# Reshaping a nanobody against a FeoA-like protein

The target was the ferrous iron transporter FeoA-like domain-containing protein from Fundidesulfovibrio.

Target sequence: MVPLKDCPEGSVVRIEDLHGDPLCRGRLCALGITPGVEARVCADGDCCRIRVRGGEFCLGAEMAGRVMVSHIREA

Starting nanobody, numbered sequentially along its chain: QLQLVESGGGLVQAGGSMRLSCAASGSVSNSMSGWHRQAPGKQRELVAAIDDDIIYIDDSVKGRFTISRDNTKNTVYLQMNSLKVEDTAVYYCARIIFTDTIEVYWGQGTQVTVSS

This is the structural model for those sequences.
Amino acid sequence: MVPLKDCPEGSVVRIEDLHGDPLCRGRLCALGITPGVEARVCADGDCCRIRVRGGEFCLGAEMAGRVMVSHIREA
Amino acid sequence: QLQLVESGGGLVQAGGSMRLSCAASGSVSNSMSGWHRQAPGKQRELVAAIDDDIIYIDDSVKGRFTISRDNTKNTVYLQMNSLKVEDTAVYYCARIIFTDTIEVYWGQGTQVTVSS
């Protein structure tokens, strides 16, 4: 289980846990970033870009460090 | 207390562009701004959202719509390019305030109609 921000481009991951205070978790949950959801990591220099069913998110480094994932398919 | 004033909607031809604006009447911290839309007979859906750490864009509008904000004017924008007939809907701006609870404030909505 690793932070999302450390996953290489092209990784397919499953969200396992959300770290941080209740406000941080509330923001992620409101957008559908919750445990069990699958995401594909897309590289971006300014933010961690991920595709989740339904849309695309650009997460700042601090936020991406609080999303804990496991690899389903490595890049 | 918080009032959201939407502007910019109307009628546009397919392939055209339109920019929606949502000005907030008060100072708000720890908030996320969003644009939702509701087409006739459909549920209201989130189109785009922005805060200090996150930008979200729905797959149906990726590459065509861009969300942005001007913090000095307390205003959030939705730039809509390459509009399609299926983008026709009432567009609502929302402000979600994250404290010990979750509070959502809505604008009154603005109609966007895309003609072919």

All structures and outcomes here were predicted computationally, and none was tested by experiment.

## Step 1

Swapping the binder's tyrosine 56 to glutamine and aspartate 58 to tyrosine, both in CDR2, weakened predicted binding. Tyr56 had rested against target strand residues Gly55 and Phe57, while Asp58 only grazed the target. The variant could not be placed reliably, so lost aromatic packing was only a possible cause. The starting design remained the incumbent.

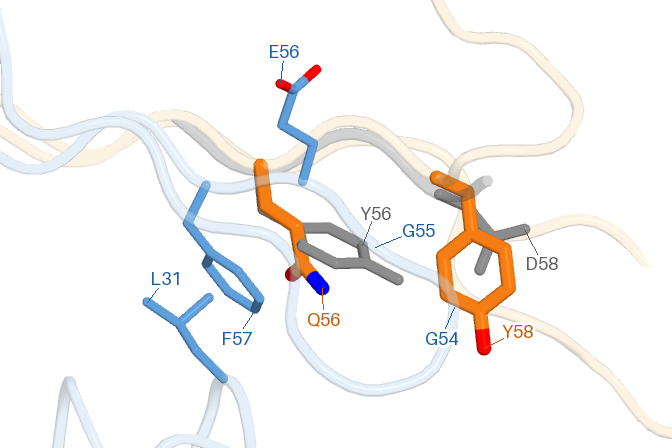
Binder tyrosine 56 to glutamine and aspartate 58 to tyrosine, with old side chains gray, new ones orange, and target Gly54, Gly55 and Phe57 blue. Each close-up shows one of several predicted models, with close polar atoms joined by dashes; a bond that most other predictions lack is treated as absent in the text.

## Step 2

With methionine 32 to isoleucine in CDR1 and isoleucine 55 to methionine in CDR2, the nanobody was more likely to bind, by the model. Met32 had touched Leu31 on a target helix; Ile32 reached target Arg27 too. Position 55 kept its backbone hydrogen bond to target Cys58, and binder Ile54 gained contact with target Phe57. The pair may have tightened the hydrophobic fit, and both swaps were kept.

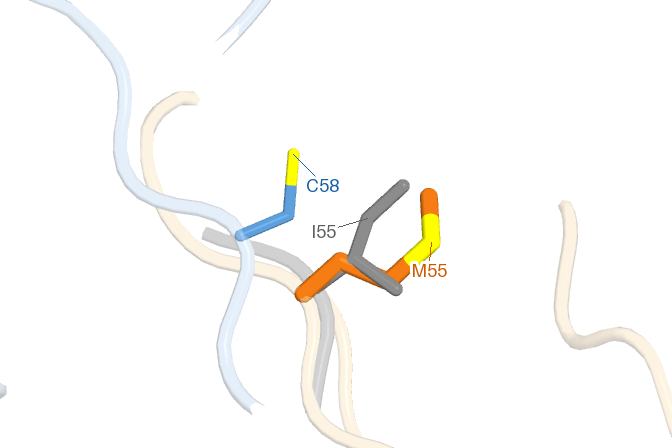
Binder isoleucine 55 to methionine, beside target Cys58.

## Step 3

The binder swaps isoleucine 32 to methionine and isoleucine 57 to tyrosine (CDR2) were computed to be unfavorable and were dropped. Met32 still touched target Arg27 and Leu31, and Tyr57 preserved the backbone hydrogen bond to target Glu56. Binder Ile54, however, lost contact with target Phe57, suggesting an indirect cost.

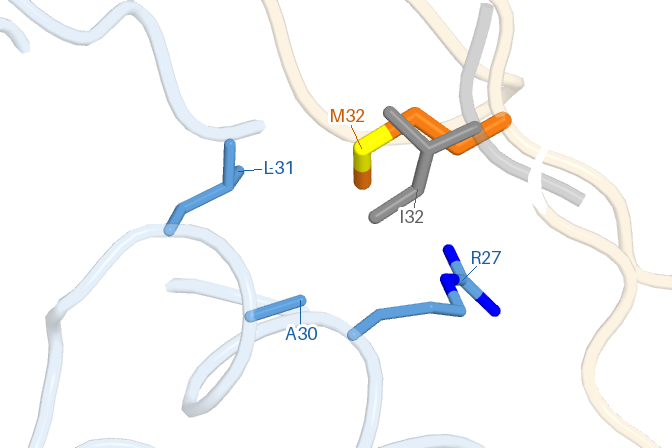
Binder isoleucine 32 to methionine, near target Arg27, Ala30 and Leu31.

## Step 4

Predicted binding became far weaker with aspartate 53 to tryptophan and tyrosine 56 to arginine in CDR2. Asp53 had formed a salt bridge with target Arg27, and Tyr56 had lain against the target strand. No dependable complex emerged, perhaps because charge pairing and packing were disturbed together. The incumbent stood.

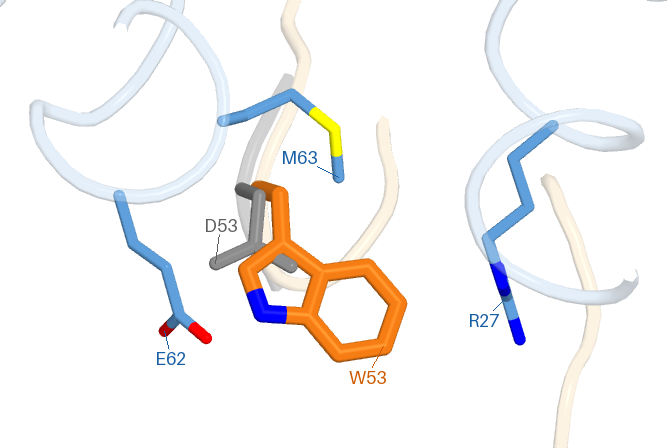
Binder aspartate 53 to tryptophan, with target Arg27, Glu62 and Met63.

## Step 5

A binder carrying isoleucine 32 to glutamine and tyrosine 56 to leucine was inferior by the score and was set aside. Gln32 traded packing against target Arg27 for a hydrogen bond to its backbone, while Leu56 kept tyrosine's partners. Binder Ile54 gained target Arg27 and Leu28 but lost Phe57. A new hydrogen bond may not repay the cost of taking a polar group out of water.

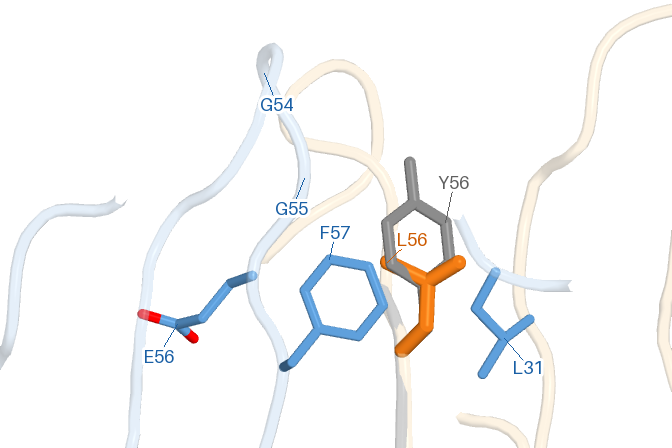
Binder tyrosine 56 to leucine, near target Gly55 and Phe57.

## Step 6

On its own, aspartate 53 to alanine made the nanobody less likely to bind, by the model. Ala53 retained the backbone hydrogen bond to target Gly60 and the contact with Met63, but could not form the salt bridge to Arg27. Although binder Ile54 now touched that arginine, the negative charge apparently mattered more. Asp53 stayed.

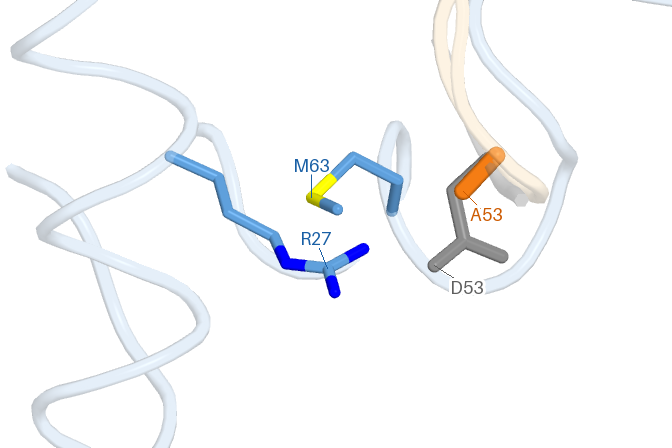
Binder aspartate 53 to alanine, beside target Arg27 and Met63.

## Step 7

Pairing isoleucine 32 to methionine with methionine 55 to threonine in the binder gave weaker predicted binding, and neither was kept. Both positions held their target partners: Arg27 and Leu31 for the first, the Cys58 backbone for the second. As in step 3, binder Ile54 parted from target Phe57, possibly a sign of looser packing.

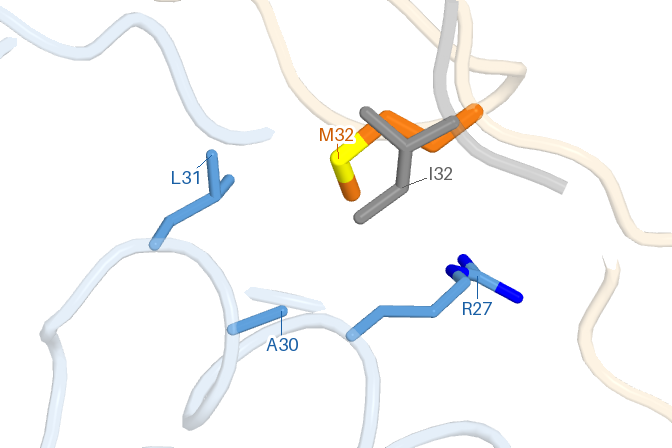
Binder isoleucine 32 to methionine, with target Arg27, Ala30 and Leu31.

## Step 8

In CDR2, methionine 55 to isoleucine and tyrosine 56 to methionine were together computed to be unfavorable. The backbone bond to target Cys58 survived, but Met56 touched only target Phe57, giving up Gly55, and binder Ile54 lost its own Phe57 contact. A flexible chain may cover a glycine less well than a flat ring. The incumbent was unchanged.

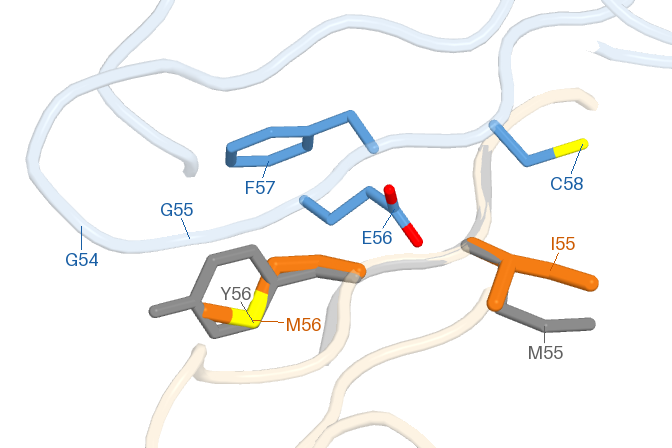
Binder tyrosine 56 to methionine and methionine 55 to isoleucine, along target Gly55, Phe57 and Cys58.

## Step 9

The lone CDR3 swap isoleucine 97 to valine was superior by the score and entered the incumbent. Neither residue touched the target consistently, so the contacts did not explain the gain.

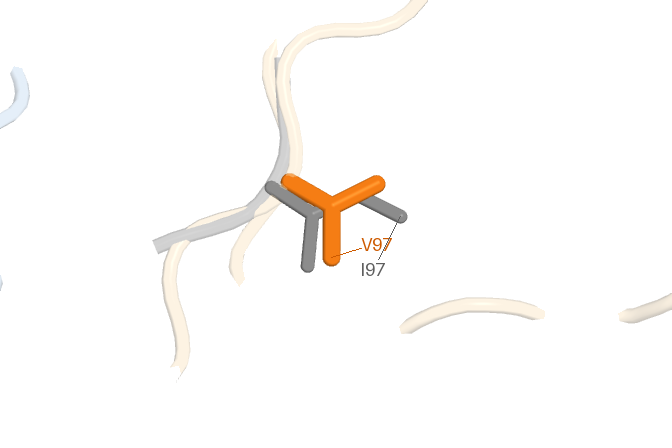
Binder isoleucine 97 to valine, with no target residue near enough to draw.

## Step 10

Changing the binder's tyrosine 56 to lysine weakened predicted binding. Lys56 kept target Phe57 but left Gly55, instead touching Leu31 and hydrogen bonding to its backbone. Binder Asn30 also met target Leu23. These additions apparently could not replace an aromatic ring lying on the strand, and Tyr56 was retained.

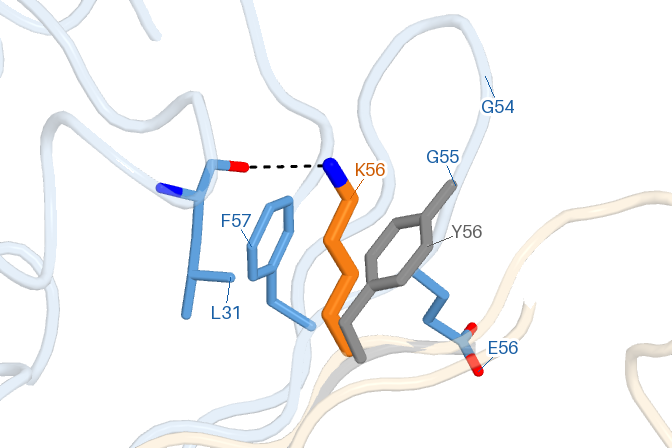
Binder tyrosine 56 to lysine, among target Leu31, Gly55 and Phe57.

## Step 11

By the model, the nanobody was far less likely to bind with isoleucine 32 to tryptophan and isoleucine 57 to tyrosine. Ile32 had fitted against target Arg27 and Leu31, and Ile57 had paired with the Glu56 backbone. The variant had no reliable placement and was discarded. Crowding by the larger rings was a plausible cause.

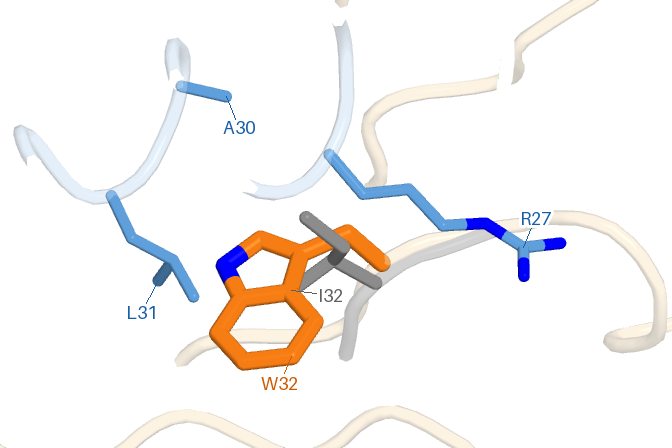
Binder isoleucine 32 to tryptophan, beside target Arg27, Ala30 and Leu31.

## Step 12

Phenylalanine 98 to aspartate, in CDR3, was computed to be highly unfavorable. Phe98 had covered Gly26, Arg27 and Ala30 on the target helix, whereas Asp98 touched only Leu23 and formed no salt bridge with Arg27. Glycine and alanine leave room on a helix for a large nonpolar ring, which a small charged group probably could not replace. Phe98 stayed.

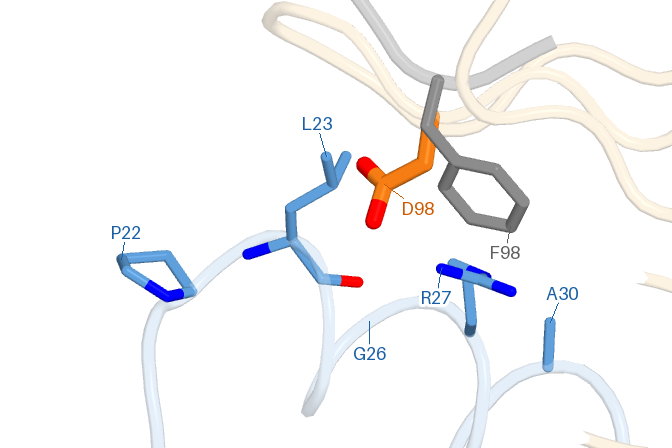
Binder phenylalanine 98 to aspartate, with target Leu23, Gly26, Arg27 and Ala30.

## Step 13

Tyrosine 56 to tryptophan with isoleucine 57 to phenylalanine left the binder far inferior by the score, and both were rejected. The original residues had followed the target strand from Gly55 to Phe57. Bulkier replacements may have upset that pairing, though the modelled complex was too uncertain to show it.

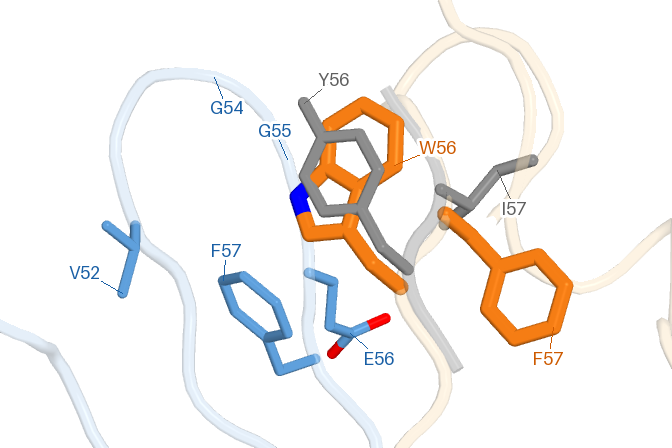
Binder tyrosine 56 to tryptophan and isoleucine 57 to phenylalanine, along target Gly55, Glu56 and Phe57.

## Step 14

The binder swaps isoleucine 32 to phenylalanine and aspartate 53 to asparagine made predicted binding much weaker. Ile32 had sat against the target helix, while Asp53 met target Gly60 and Met63, without a salt bridge in this incumbent's model. No trustworthy arrangement was found, and the effects of added bulk and lost charge could not be separated. Neither swap was kept.

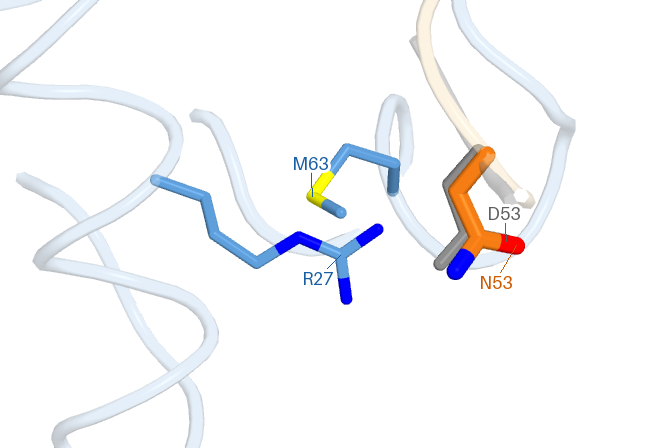
Binder aspartate 53 to asparagine, near target Arg27 and Met63.

## Step 15

Alanine 49 to arginine, in CDR2, was computed to be strongly unfavorable. Ala49 had just brushed target Leu31, and with arginine the nanobody found no convincing position. A long, charged side chain probably fitted poorly beside that hydrophobic residue. The incumbent kept alanine.

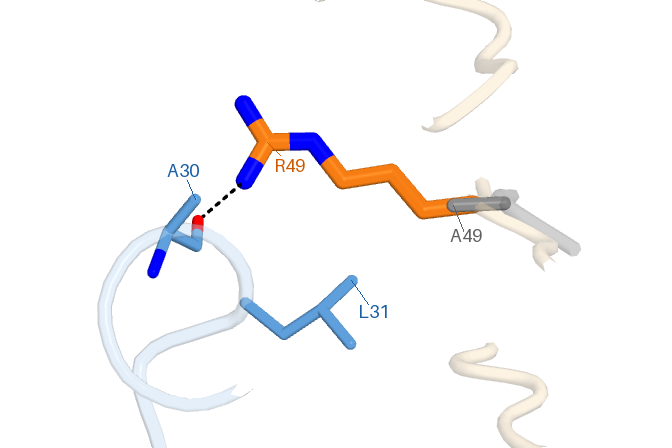
Binder alanine 49 to arginine, beside target Ala30 and Leu31.

## Step 16

Two CDR3 swaps, aspartate 100 to arginine and valine 104 to threonine, strengthened predicted binding, and both joined the incumbent. Neither position made a lasting target contact before or after. The interface thus offered no explanation, and neither swap could be credited alone.

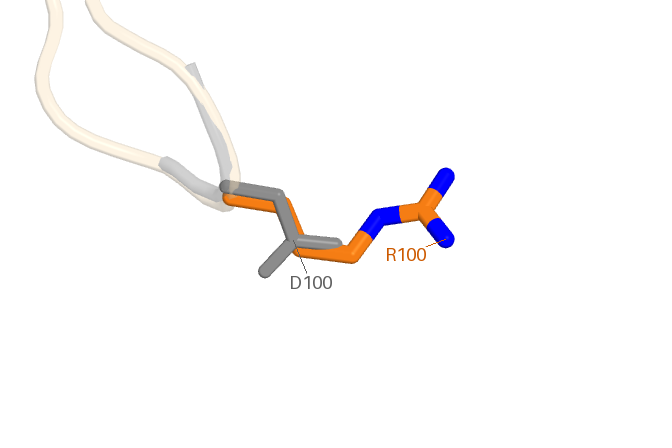
Binder aspartate 100 to arginine, with no target residue close enough to show.

## Step 17

Combining isoleucine 32 to glutamine with alanine 49 to leucine produced a binder far inferior by the score. Gln32 hydrogen bonded to the backbone of target Arg27 but lost Leu31, against which Leu49 now packed. Polarity at 32, bulk at 49 or both may have spoiled the fit around that leucine. The incumbent held.

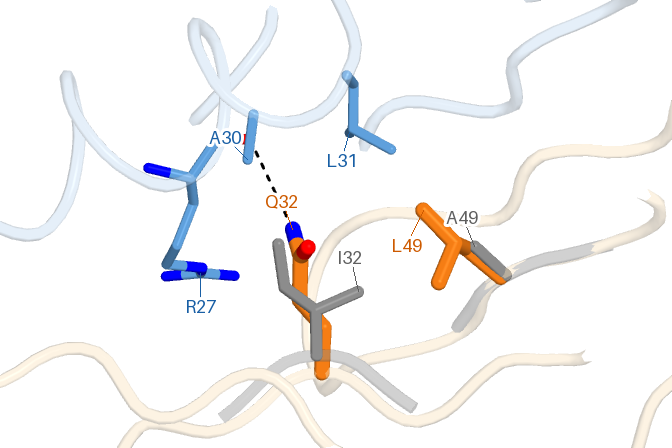
Binder isoleucine 32 to glutamine and alanine 49 to leucine, near target Arg27, Ala30 and Leu31.

## Step 18

With aspartate 51 to tyrosine and tyrosine 56 to threonine in CDR2, binding was much less likely, by the model. Tyr51 replaced the salt bridge to target Arg27 with a hydrogen bond and packing. The nanobody sat differently, with Thr56 on target Leu23 instead of Gly55 and Phe57, suggesting that the original pair helped set its orientation. Both swaps were dropped.

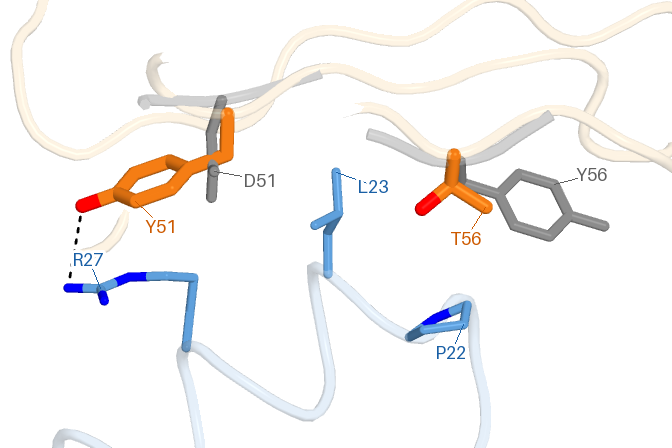
Binder tyrosine 56 to threonine and aspartate 51 to tyrosine, with the old binder overlaid on the new pose near target Pro22, Leu23 and Arg27.

## Step 19

Predicted binding fell sharply after the binder swaps isoleucine 54 to valine and tyrosine 56 to histidine. Ile54 had nestled among target Arg27, Leu31, Phe57, Leu59 and Met63, with Tyr56 sharing Phe57. A shorter chain and a more polar ring may have underfilled this largely hydrophobic patch, but the variant could not be positioned with confidence. The incumbent remained.

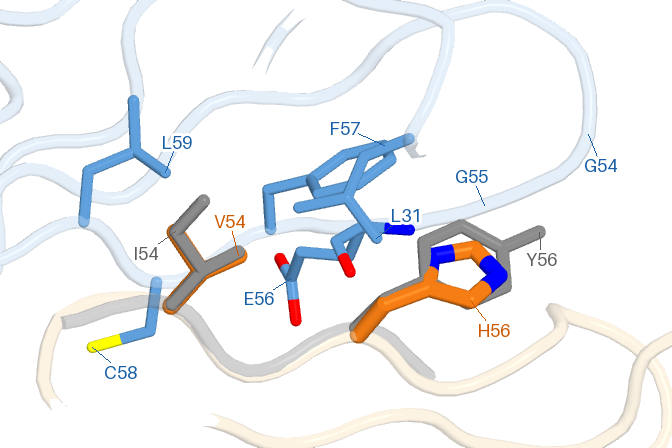
Binder isoleucine 54 to valine and tyrosine 56 to histidine, among target Leu31, Gly55, Phe57 and Leu59.

## What this target wants

The best design came from step 16 and was far superior to the start by the score. It carried methionine 32 to isoleucine, isoleucine 55 to methionine, isoleucine 97 to valine, aspartate 100 to arginine and valine 104 to threonine.

Final sequence: QLQLVESGGGLVQAGGSMRLSCAASGSVSNSISGWHRQAPGKQRELVAAIDDDIMYIDDSVKGRFTISRDNTKNTVYLQMNSLKVEDTAVYYCARIVFTRTIETYWGQGTQVTVSS

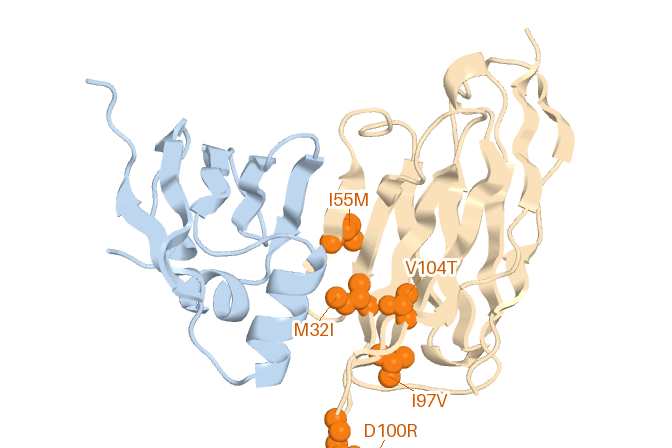
The final complex, with the target pale blue, the binder pale orange and side chains that differ from the start as orange spheres.

In this confidently predicted interface, binder Asp53, Met55, Ile57 and Asp59 formed backbone hydrogen bonds with target Gly60, Cys58, Glu56 and Gly54, respectively. Framework residues Asp59 and Lys62 added salt bridges to target Arg51 and Glu56, though neither was varied.

Around that backbone pairing, the predictions favored aspartates at binder positions 51 and 53 facing target Arg27, and medium-sized hydrophobic side chains, Ile32 and Ile54, around target Leu31. They also favored aromatic rings over the target's glycines: binder Tyr56 on Gly55 and Phe57, and binder Phe98 on Gly26, Arg27 and Ala30. Single swaps supported Ala49, Asp53, Tyr56, Val97 and Phe98, while the other preferences rested on paired swaps. The CDR3 gains arose without steady target contact at the changed positions.

The predictions disfavored designs that enlarged binder position 49, put aromatics at 32 or 57, made 32 polar, removed either aspartate's charge, or replaced Tyr56 or Phe98, even where new contacts appeared.